Mutations in a minibinder designed against a Listeria methyltransferase

The starting design is a 65-residue minibinder with two helices, modelled against methylated-DNA--[protein]-cysteine S-methyltransferase from Listeria. Its first helix lies across a helix and neighbouring strands of the target.

Target sequence: MIYDLVEEVGLYVAKTSRGVCYIGNNFDDLAAFSKKKFGGEEFRRSAEFERESADLKAYFNGKKVAFDWSFDLATSDFTARVFQVLRTIPYGQTATYSEIAEKMGNKKAVRAVGRAIGSNPVLIAIPCHRVIGKSGKLTGYRDGLALKEKLLHIENA

Starting design: GERRKREMIRHLKRVYKDDLEYRLKRVRRRARRNGSGNAEEQLAQVRREIRVRLAAAARRVRASQ

This is the structural model for those sequences.
Amino acid sequence: MIYDLVEEVGLYVAKTSRGVCYIGNNFDDLAAFSKKKFGGEEFRRSAEFERESADLKAYFNGKKVAFDWSFDLATSDFTARVFQVLRTIPYGQTATYSEIAEKMGNKKAVRAVGRAIGSNPVLIAIPCHRVIGKSGKLTGYRDGLALKEKLLHIENA
Amino acid sequence: GERRKREMIRHLKRVYKDDLEYRLKRVRRRARRNGSGNAEEQLAQVRREIRVRLAAAARRVRASQ
């Protein structure tokens, strides 16, 4: 696993030979993630992130970016399906947790959907920030509600 | 527990050492190309930042459950 800091936007990105596996704003959380996934022995900083860096910078400049990357997400089948549904939420739009559960064909799975969304290792590109509470409340975000608010603002400008 | 905390701190030390070496190499390469007179100050700043960040990260691990 290699990583870099996209300094202009304050985000760490990590990838394996299989694809992008992490985006977040905290180095120590990334370091802990790398230990959990690979035992930490292959974790090093690298500048080999030109495409990912360019895409993230464009996104933070208000561009509609598809994030057409390969991903290495090593998740359960259920979580993988939740992420597929998240990626169908258009740029600038939001969905409720209940709507995601319904799209998965199981209206009663709202709590499990919430857990899967909270486990998202690749922020922004897997757009869990587009999922909000029924009342419009921002109920949580892995790397903080301030980041979630910023992402929603960027997309709604 | 205690064993997992020690392993995490060892991992953090290794990771921060790698990041330090990467950043120092970048500063030296830039200074060599541009002839910058403030390279030593930039190197010292990078070392300070990494030392402070690693100390804080290790404290958080020791304080965690």

On the binder's first helix, Met8 and His11 meet the target helix around Ala31 to Lys35, while Val15 and Tyr16 lie against target Phe27. Further along, binder Asp18, Asp19 and Tyr22 gather around target Arg45. From the second helix, Arg60 forms a salt bridge with target Asp28. Every structure here, and every gain, loss or lack of change, is a computed estimate and not a measurement. Each round is compared with the parent, the best design up to that point.

Round 1. Tryptophan in place of Arg53 is predicted to be strongly deleterious. In the parent, this second-helix arginine only grazes target Tyr12 and Phe27, and the variant has no reliable placement on the target. A rigid indole may fit poorly where a flexible, charged chain sat, but such faint contacts do not explain so large a loss.

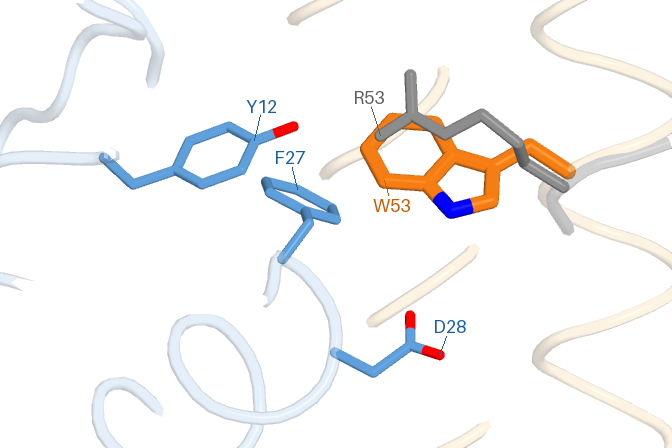
Tryptophan in place of Arg53 near target Tyr12, Phe27 and Asp28, with the old side chain in gray, the new one in orange and target residues in blue. Only one of the repeated predictions is pictured each time, with dashes for its possible hydrogen bonds; the text goes by what most predictions agree on, which may be fewer bonds.

Round 2. Alanine in place of Asp18 comes out behind in the prediction. The aspartate hydrogen-bonds to the backbone of target Arg45, whereas alanine keeps no lasting contact. A methyl group cannot make that bond, which suggests that this position benefits from a polar group able to reach the target strand.

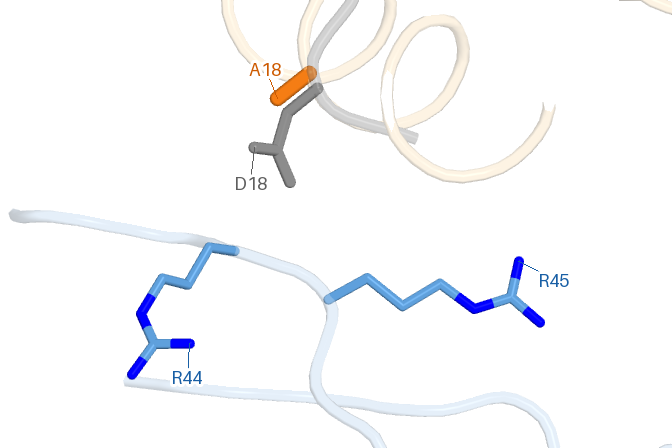
Alanine in place of Asp18, with target Arg44 and Arg45.

Round 3. Leucines in place of Met8 and Ile9 are together predicted to be neutral, and the parent is kept. Met8 rests against target Ala32 and Lys35, while the shorter leucine retains only Ala32. Position 9 has no persistent target contact in either form. The hydrophobic contact at position 8 appears to tolerate some change in shape.

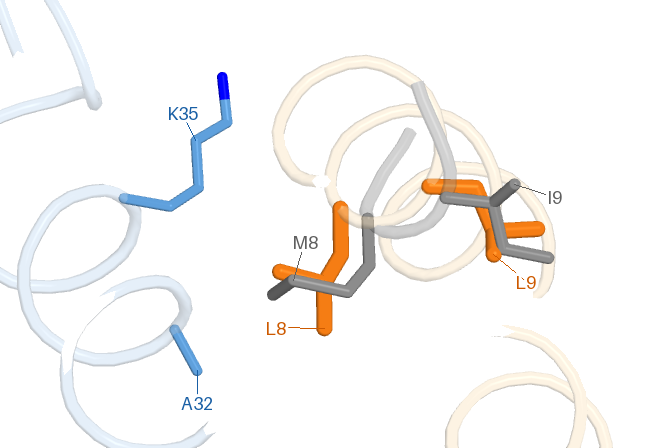
Leucines in place of Met8 and Ile9, with target Ala32 and Lys35.

Round 4. Glutamine in place of Arg14, with phenylalanine in place of Arg53, comes out far behind in the prediction. Binder Arg14 only brushes target Gly39 and Gly40, so neither arginine has much contact to lose, yet the variant cannot be placed with confidence. The result echoes the aromatic mutation in round 1, although the glutamine may contribute.

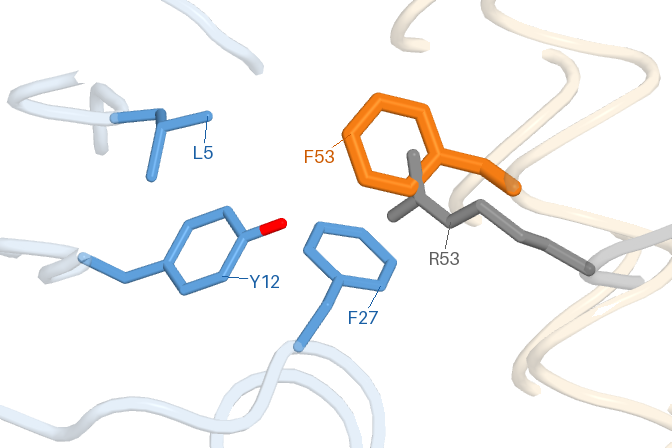
Phenylalanine in place of Arg53, with target Leu5, Tyr12 and Phe27.

Round 5. Isoleucine in place of Val15 and lysine in place of Arg53 are predicted to be very harmful as a pair, leaving the binding mode uncertain. Binder Val15 sits against target Phe27 and Phe43, where an extra carbon could cause crowding. Lysine keeps the positive charge at position 53 but lacks arginine's broad guanidinium group. Either mutation could be responsible.

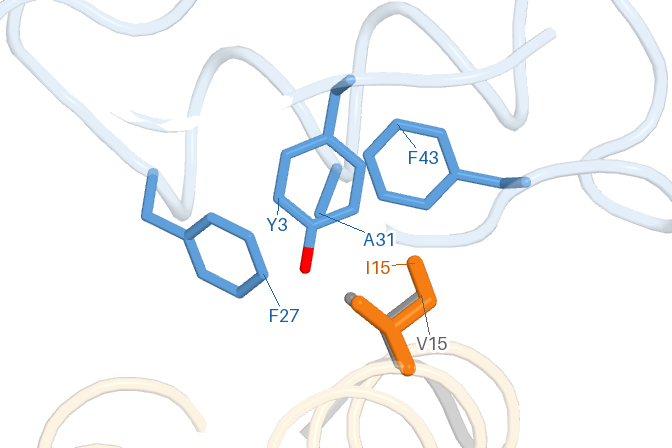
Isoleucine in place of Val15, with target Tyr3, Phe27, Ala31 and Phe43.

Round 6. With leucine in place of Arg14 and isoleucine in place of Ala57, the design falls far behind in the prediction and has no dependable position on the target. Both original residues touch it lightly, Arg14 at target Gly39 and Gly40, and Ala57 at target Asp28. A bulky nonpolar group may be a poor neighbour for that carboxylate, but its effect is not isolated.

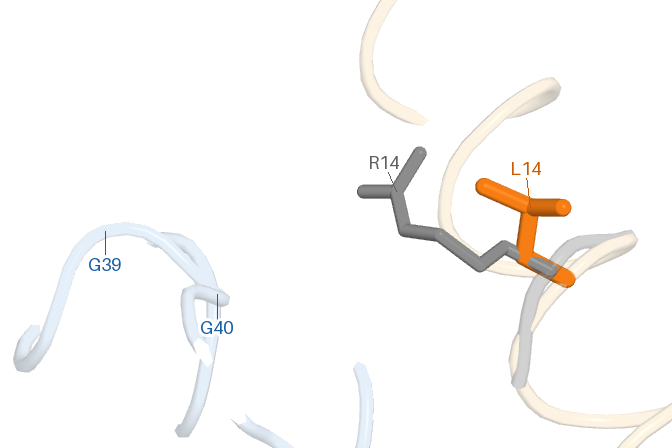
Leucine in place of Arg14, with target Gly39 and Gly40.

Round 7. Leucine in place of the binder's Glu7, together with glutamine in place of His11, is predicted to be strongly deleterious. No convincing complex emerges. The glutamate has only a glancing contact with target Lys35. The histidine hydrogen-bonds to target Ser34 and the Ala31 backbone while lying against Lys35 and Gly40. Its loss is the likelier cause, since glutamine offers hydrogen bonding but no ring.

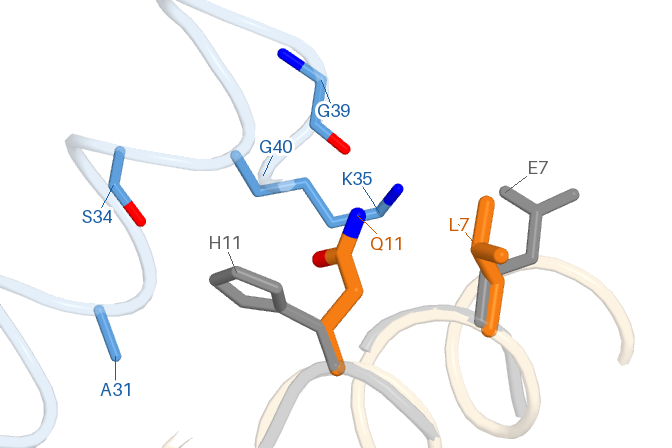
Glutamine in place of His11 and leucine in place of Glu7, overlaid on the parent's pose, with target Ala31, Ser34, Lys35 and Gly40.

Round 8. Isoleucine in place of Arg60 is predicted to be harmful. It still touches target Asp28 but cannot form the salt bridge. New contacts appear elsewhere: binder Leu12 with target Ala31, binder Arg14 with the target Gly40 backbone, and binder Asp19 with target Phe27. These apparently do not make up for the lost charge pairing.

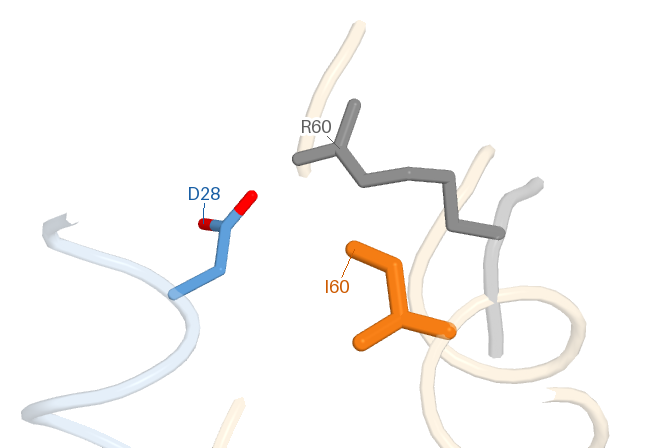
Isoleucine in place of Arg60, with target Asp28.

Round 9. Glutamine in place of Val15, combined with phenylalanine in place of Arg53, comes out far behind in the prediction, and the binder's placement becomes unreliable. A longer, polar side chain probably suits target Phe27 and Phe43 less well than valine does. However, every variant lacking binder Arg53 has fared badly, so the loss cannot be assigned to position 15.

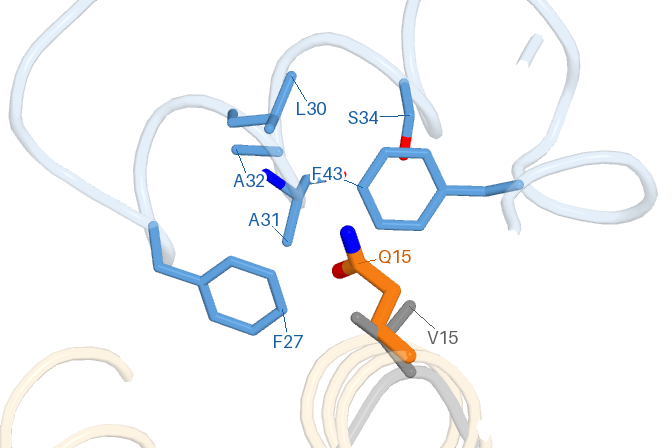
Glutamine in place of Val15, overlaid on the parent's pose, with target Phe27, Ala31 and Phe43.

Round 10. Alanine in place of His11 and tyrosine in place of Arg14 are jointly predicted to be very harmful. The variant finds no well-defined seat. Alanine cannot supply the histidine's hydrogen bonds to target Ala31 and Ser34, and tyrosine brings a large ring to the position beside target Gly39 and Gly40. The result fits an anchoring role for binder His11 without proving it.

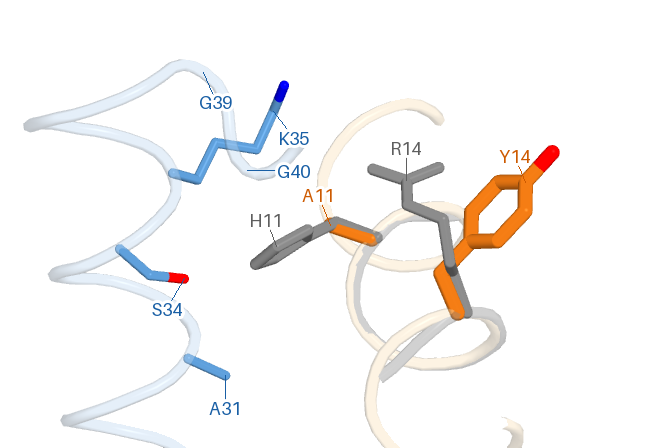
Alanine in place of His11 and tyrosine in place of Arg14, overlaid on the parent's pose, with target Ala31, Ser34, Gly39 and Gly40.

Round 11. Serine in place of Tyr16, with asparagine in place of Asp19, is predicted to be strongly deleterious, and no trustworthy arrangement remains. In the parent, the tyrosine leans on target Phe27 and hydrogen-bonds to Asp28, while the aspartate forms a salt bridge with target Arg45. Serine lacks the ring and its reach, and asparagine lacks the charge, so both changes plausibly count.

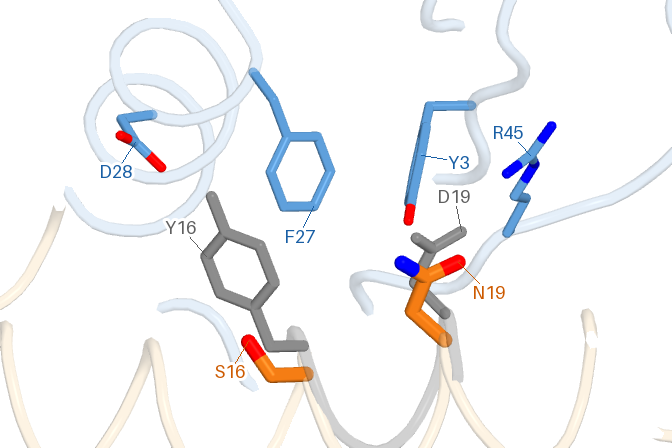
Asparagine in place of Asp19 and serine in place of Tyr16, overlaid on the parent's pose, with target Phe27, Asp28 and Arg45.

Round 12. Glutamate in place of Arg48 and serine in place of Ala57 come out ahead in the prediction, and this variant becomes the parent. Serine's small hydroxyl turns a marginal contact with target Asp28 into a hydrogen bond. Binder Glu7 also gains a salt bridge with target Lys35, and binder Tyr22 meets target Ser46. Position 48 stays off the interface, making serine the more evident explanation, though the charge reversal could help this arginine-rich binder indirectly.

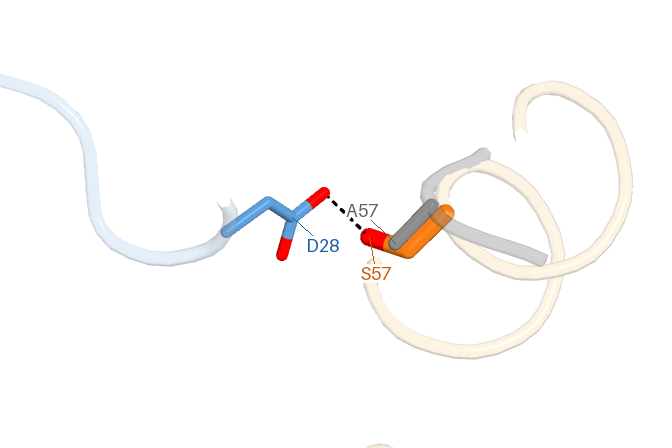
Serine in place of Ala57, with target Asp28.

Round 13. Alanine in place of Val15, together with glutamate in place of Asp19, is predicted to be beneficial, and both are carried forward. Alanine still contacts target Phe27 and Phe43. The longer glutamate keeps the salt bridge to target Arg45 and adds a hydrogen bond to Tyr3. Binder His11 now reaches target Phe43, while binder Glu7 loses its salt bridge and Asp18 its backbone hydrogen bond. Less bulk at position 15 may let the helix settle differently, but the two contributions cannot be separated.

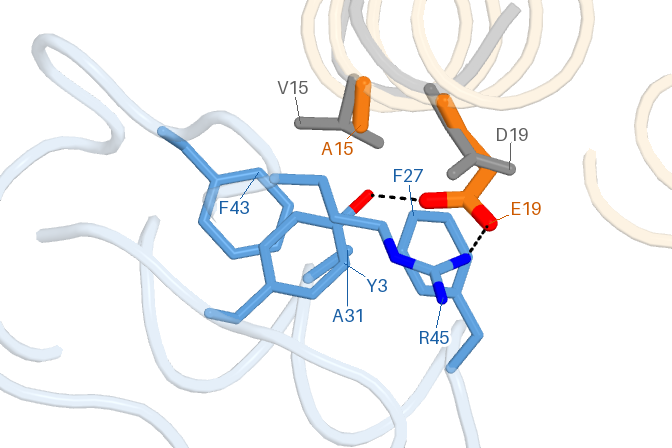
Alanine in place of Val15 and glutamate in place of Asp19, with target Tyr3, Phe27, Phe43 and Arg45.

Round 14. Glutamine in place of Asp18 is predicted to be helpful and joins the parent. By this stage the aspartate only skims target Phe43 and Arg44. Glutamine restores the hydrogen bond to the target Arg45 backbone, adds one to Tyr3, and lies against Tyr3 and Arg44. Its extra length and an amide that both donates and accepts hydrogen bonds probably explain the gain, consistent with the loss seen for alanine.

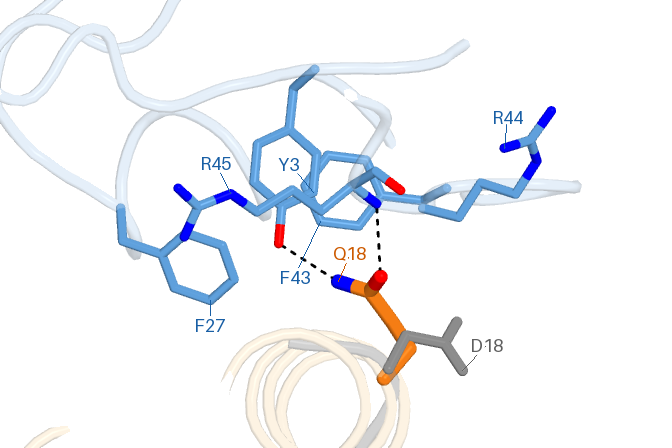
Glutamine in place of Asp18, with target Tyr3, Phe43, Arg44 and Arg45.

Round 15. Arginine in place of Lys13 and leucine in place of Ala39 are predicted to be harmless, but bring no clear gain and are not retained. Neither binder position has a lasting target contact before or after, which probably accounts for the tolerance.

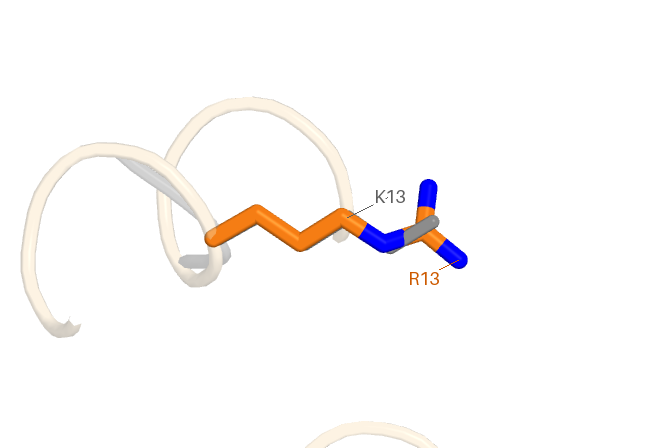
Arginine in place of Lys13, with no target residue close enough to be drawn.

Round 16. Glutamate in place of Met8, with isoleucine in place of Gln18, comes out far behind in the prediction and leaves the docking unresolved. Glutamate puts a charge where methionine made nonpolar contact with target Ala32 and Lys35. Isoleucine cannot form the glutamine's hydrogen bonds to target Tyr3 and Arg45. The damage could arise at either site.

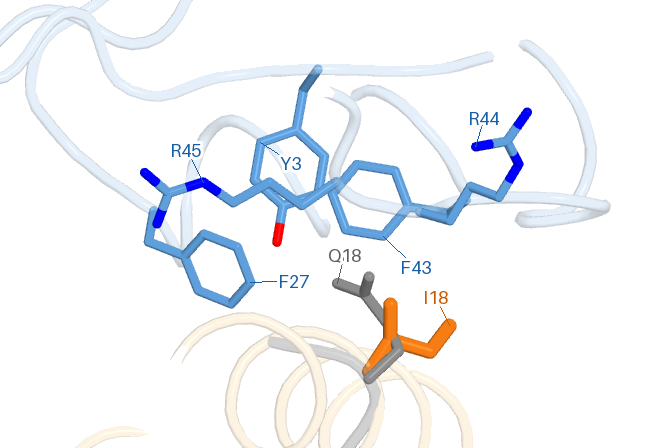
Isoleucine in place of Gln18, overlaid on the parent's pose, with target Tyr3, Arg44 and Arg45.

Round 17. Leucine in place of Met8 and proline in place of Glu19 are predicted to be very harmful together, with no credible binding mode. Leucine was tolerated at position 8 in round 3, so suspicion falls on the proline. It removes the side chain that bonded to target Tyr3 and Arg45, and its backbone lacks the amide hydrogen needed for a regular helix.

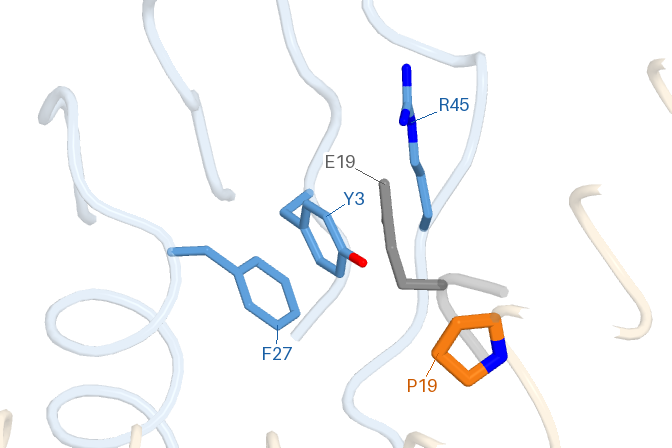
Proline in place of Glu19, overlaid on the parent's pose, with target Tyr3, Phe27 and Arg45.

Round 18. Isoleucine in place of Gln18, paired with histidine in place of Tyr22, is predicted to be strongly deleterious. The binder again has no secure placement. The glutamine's hydrogen bonds cannot form, and a smaller ring replaces the tyrosine that lay against target Arg45. Sharing isoleucine with round 16 points toward position 18, although that mutation is never tested alone.

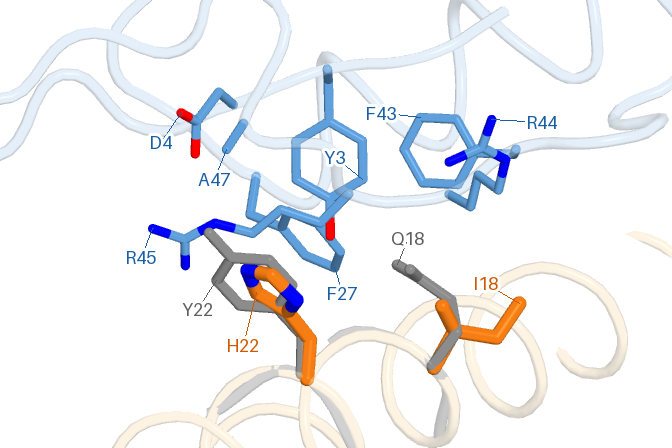
Isoleucine in place of Gln18 and histidine in place of Tyr22, overlaid on the parent's pose, with target Tyr3, Arg44 and Arg45.

The best design is the one from round 14, which carries Ala15, Gln18, Glu19, Glu48 and Ser57. It comes out far ahead of the start in the prediction, and its interface is modelled with confidence.

Final design: GERRKREMIRHLKRAYKQELEYRLKRVRRRARRNGSGNAEEQLAQVREEIRVRLAASARRVRASQ

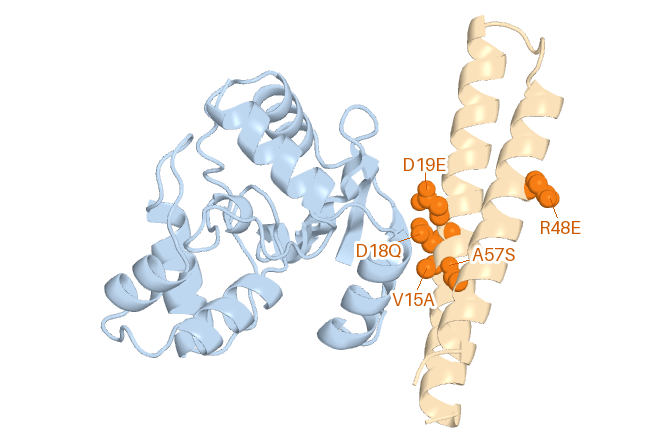
The final complex, with the target in pale blue, the binder in pale orange and the side chains that differ from the start as orange spheres.

Against this target, the predictions favor a small nonpolar residue at binder position 15, facing target Phe27 and Phe43, with longer polar residues nearby. Glutamine at 18 and glutamate at 19 reach target Tyr3 and Arg45, and binder Tyr22 flanks that arginine. Target Asp28 is best served by hydrogen-bond donors and positive charge, supplied by binder Tyr16, Ser57 and Arg60. Along the target helix, the favored designs keep histidine at binder position 11 and a hydrophobic residue at 8. Support is most direct for Gln18 and Arg60, where single mutations isolate the effect.

The predictions disfavor nonpolar residues at binder positions 18 and 60, and proline within the first helix. Paired mutations also argue, less firmly, against enlarging position 15 or 57 with isoleucine, or replacing His11 or Tyr16. Finally, they favor keeping binder Arg53, and more tentatively Arg14: both make only slight contact with the target, yet every variant that replaces either falls far behind.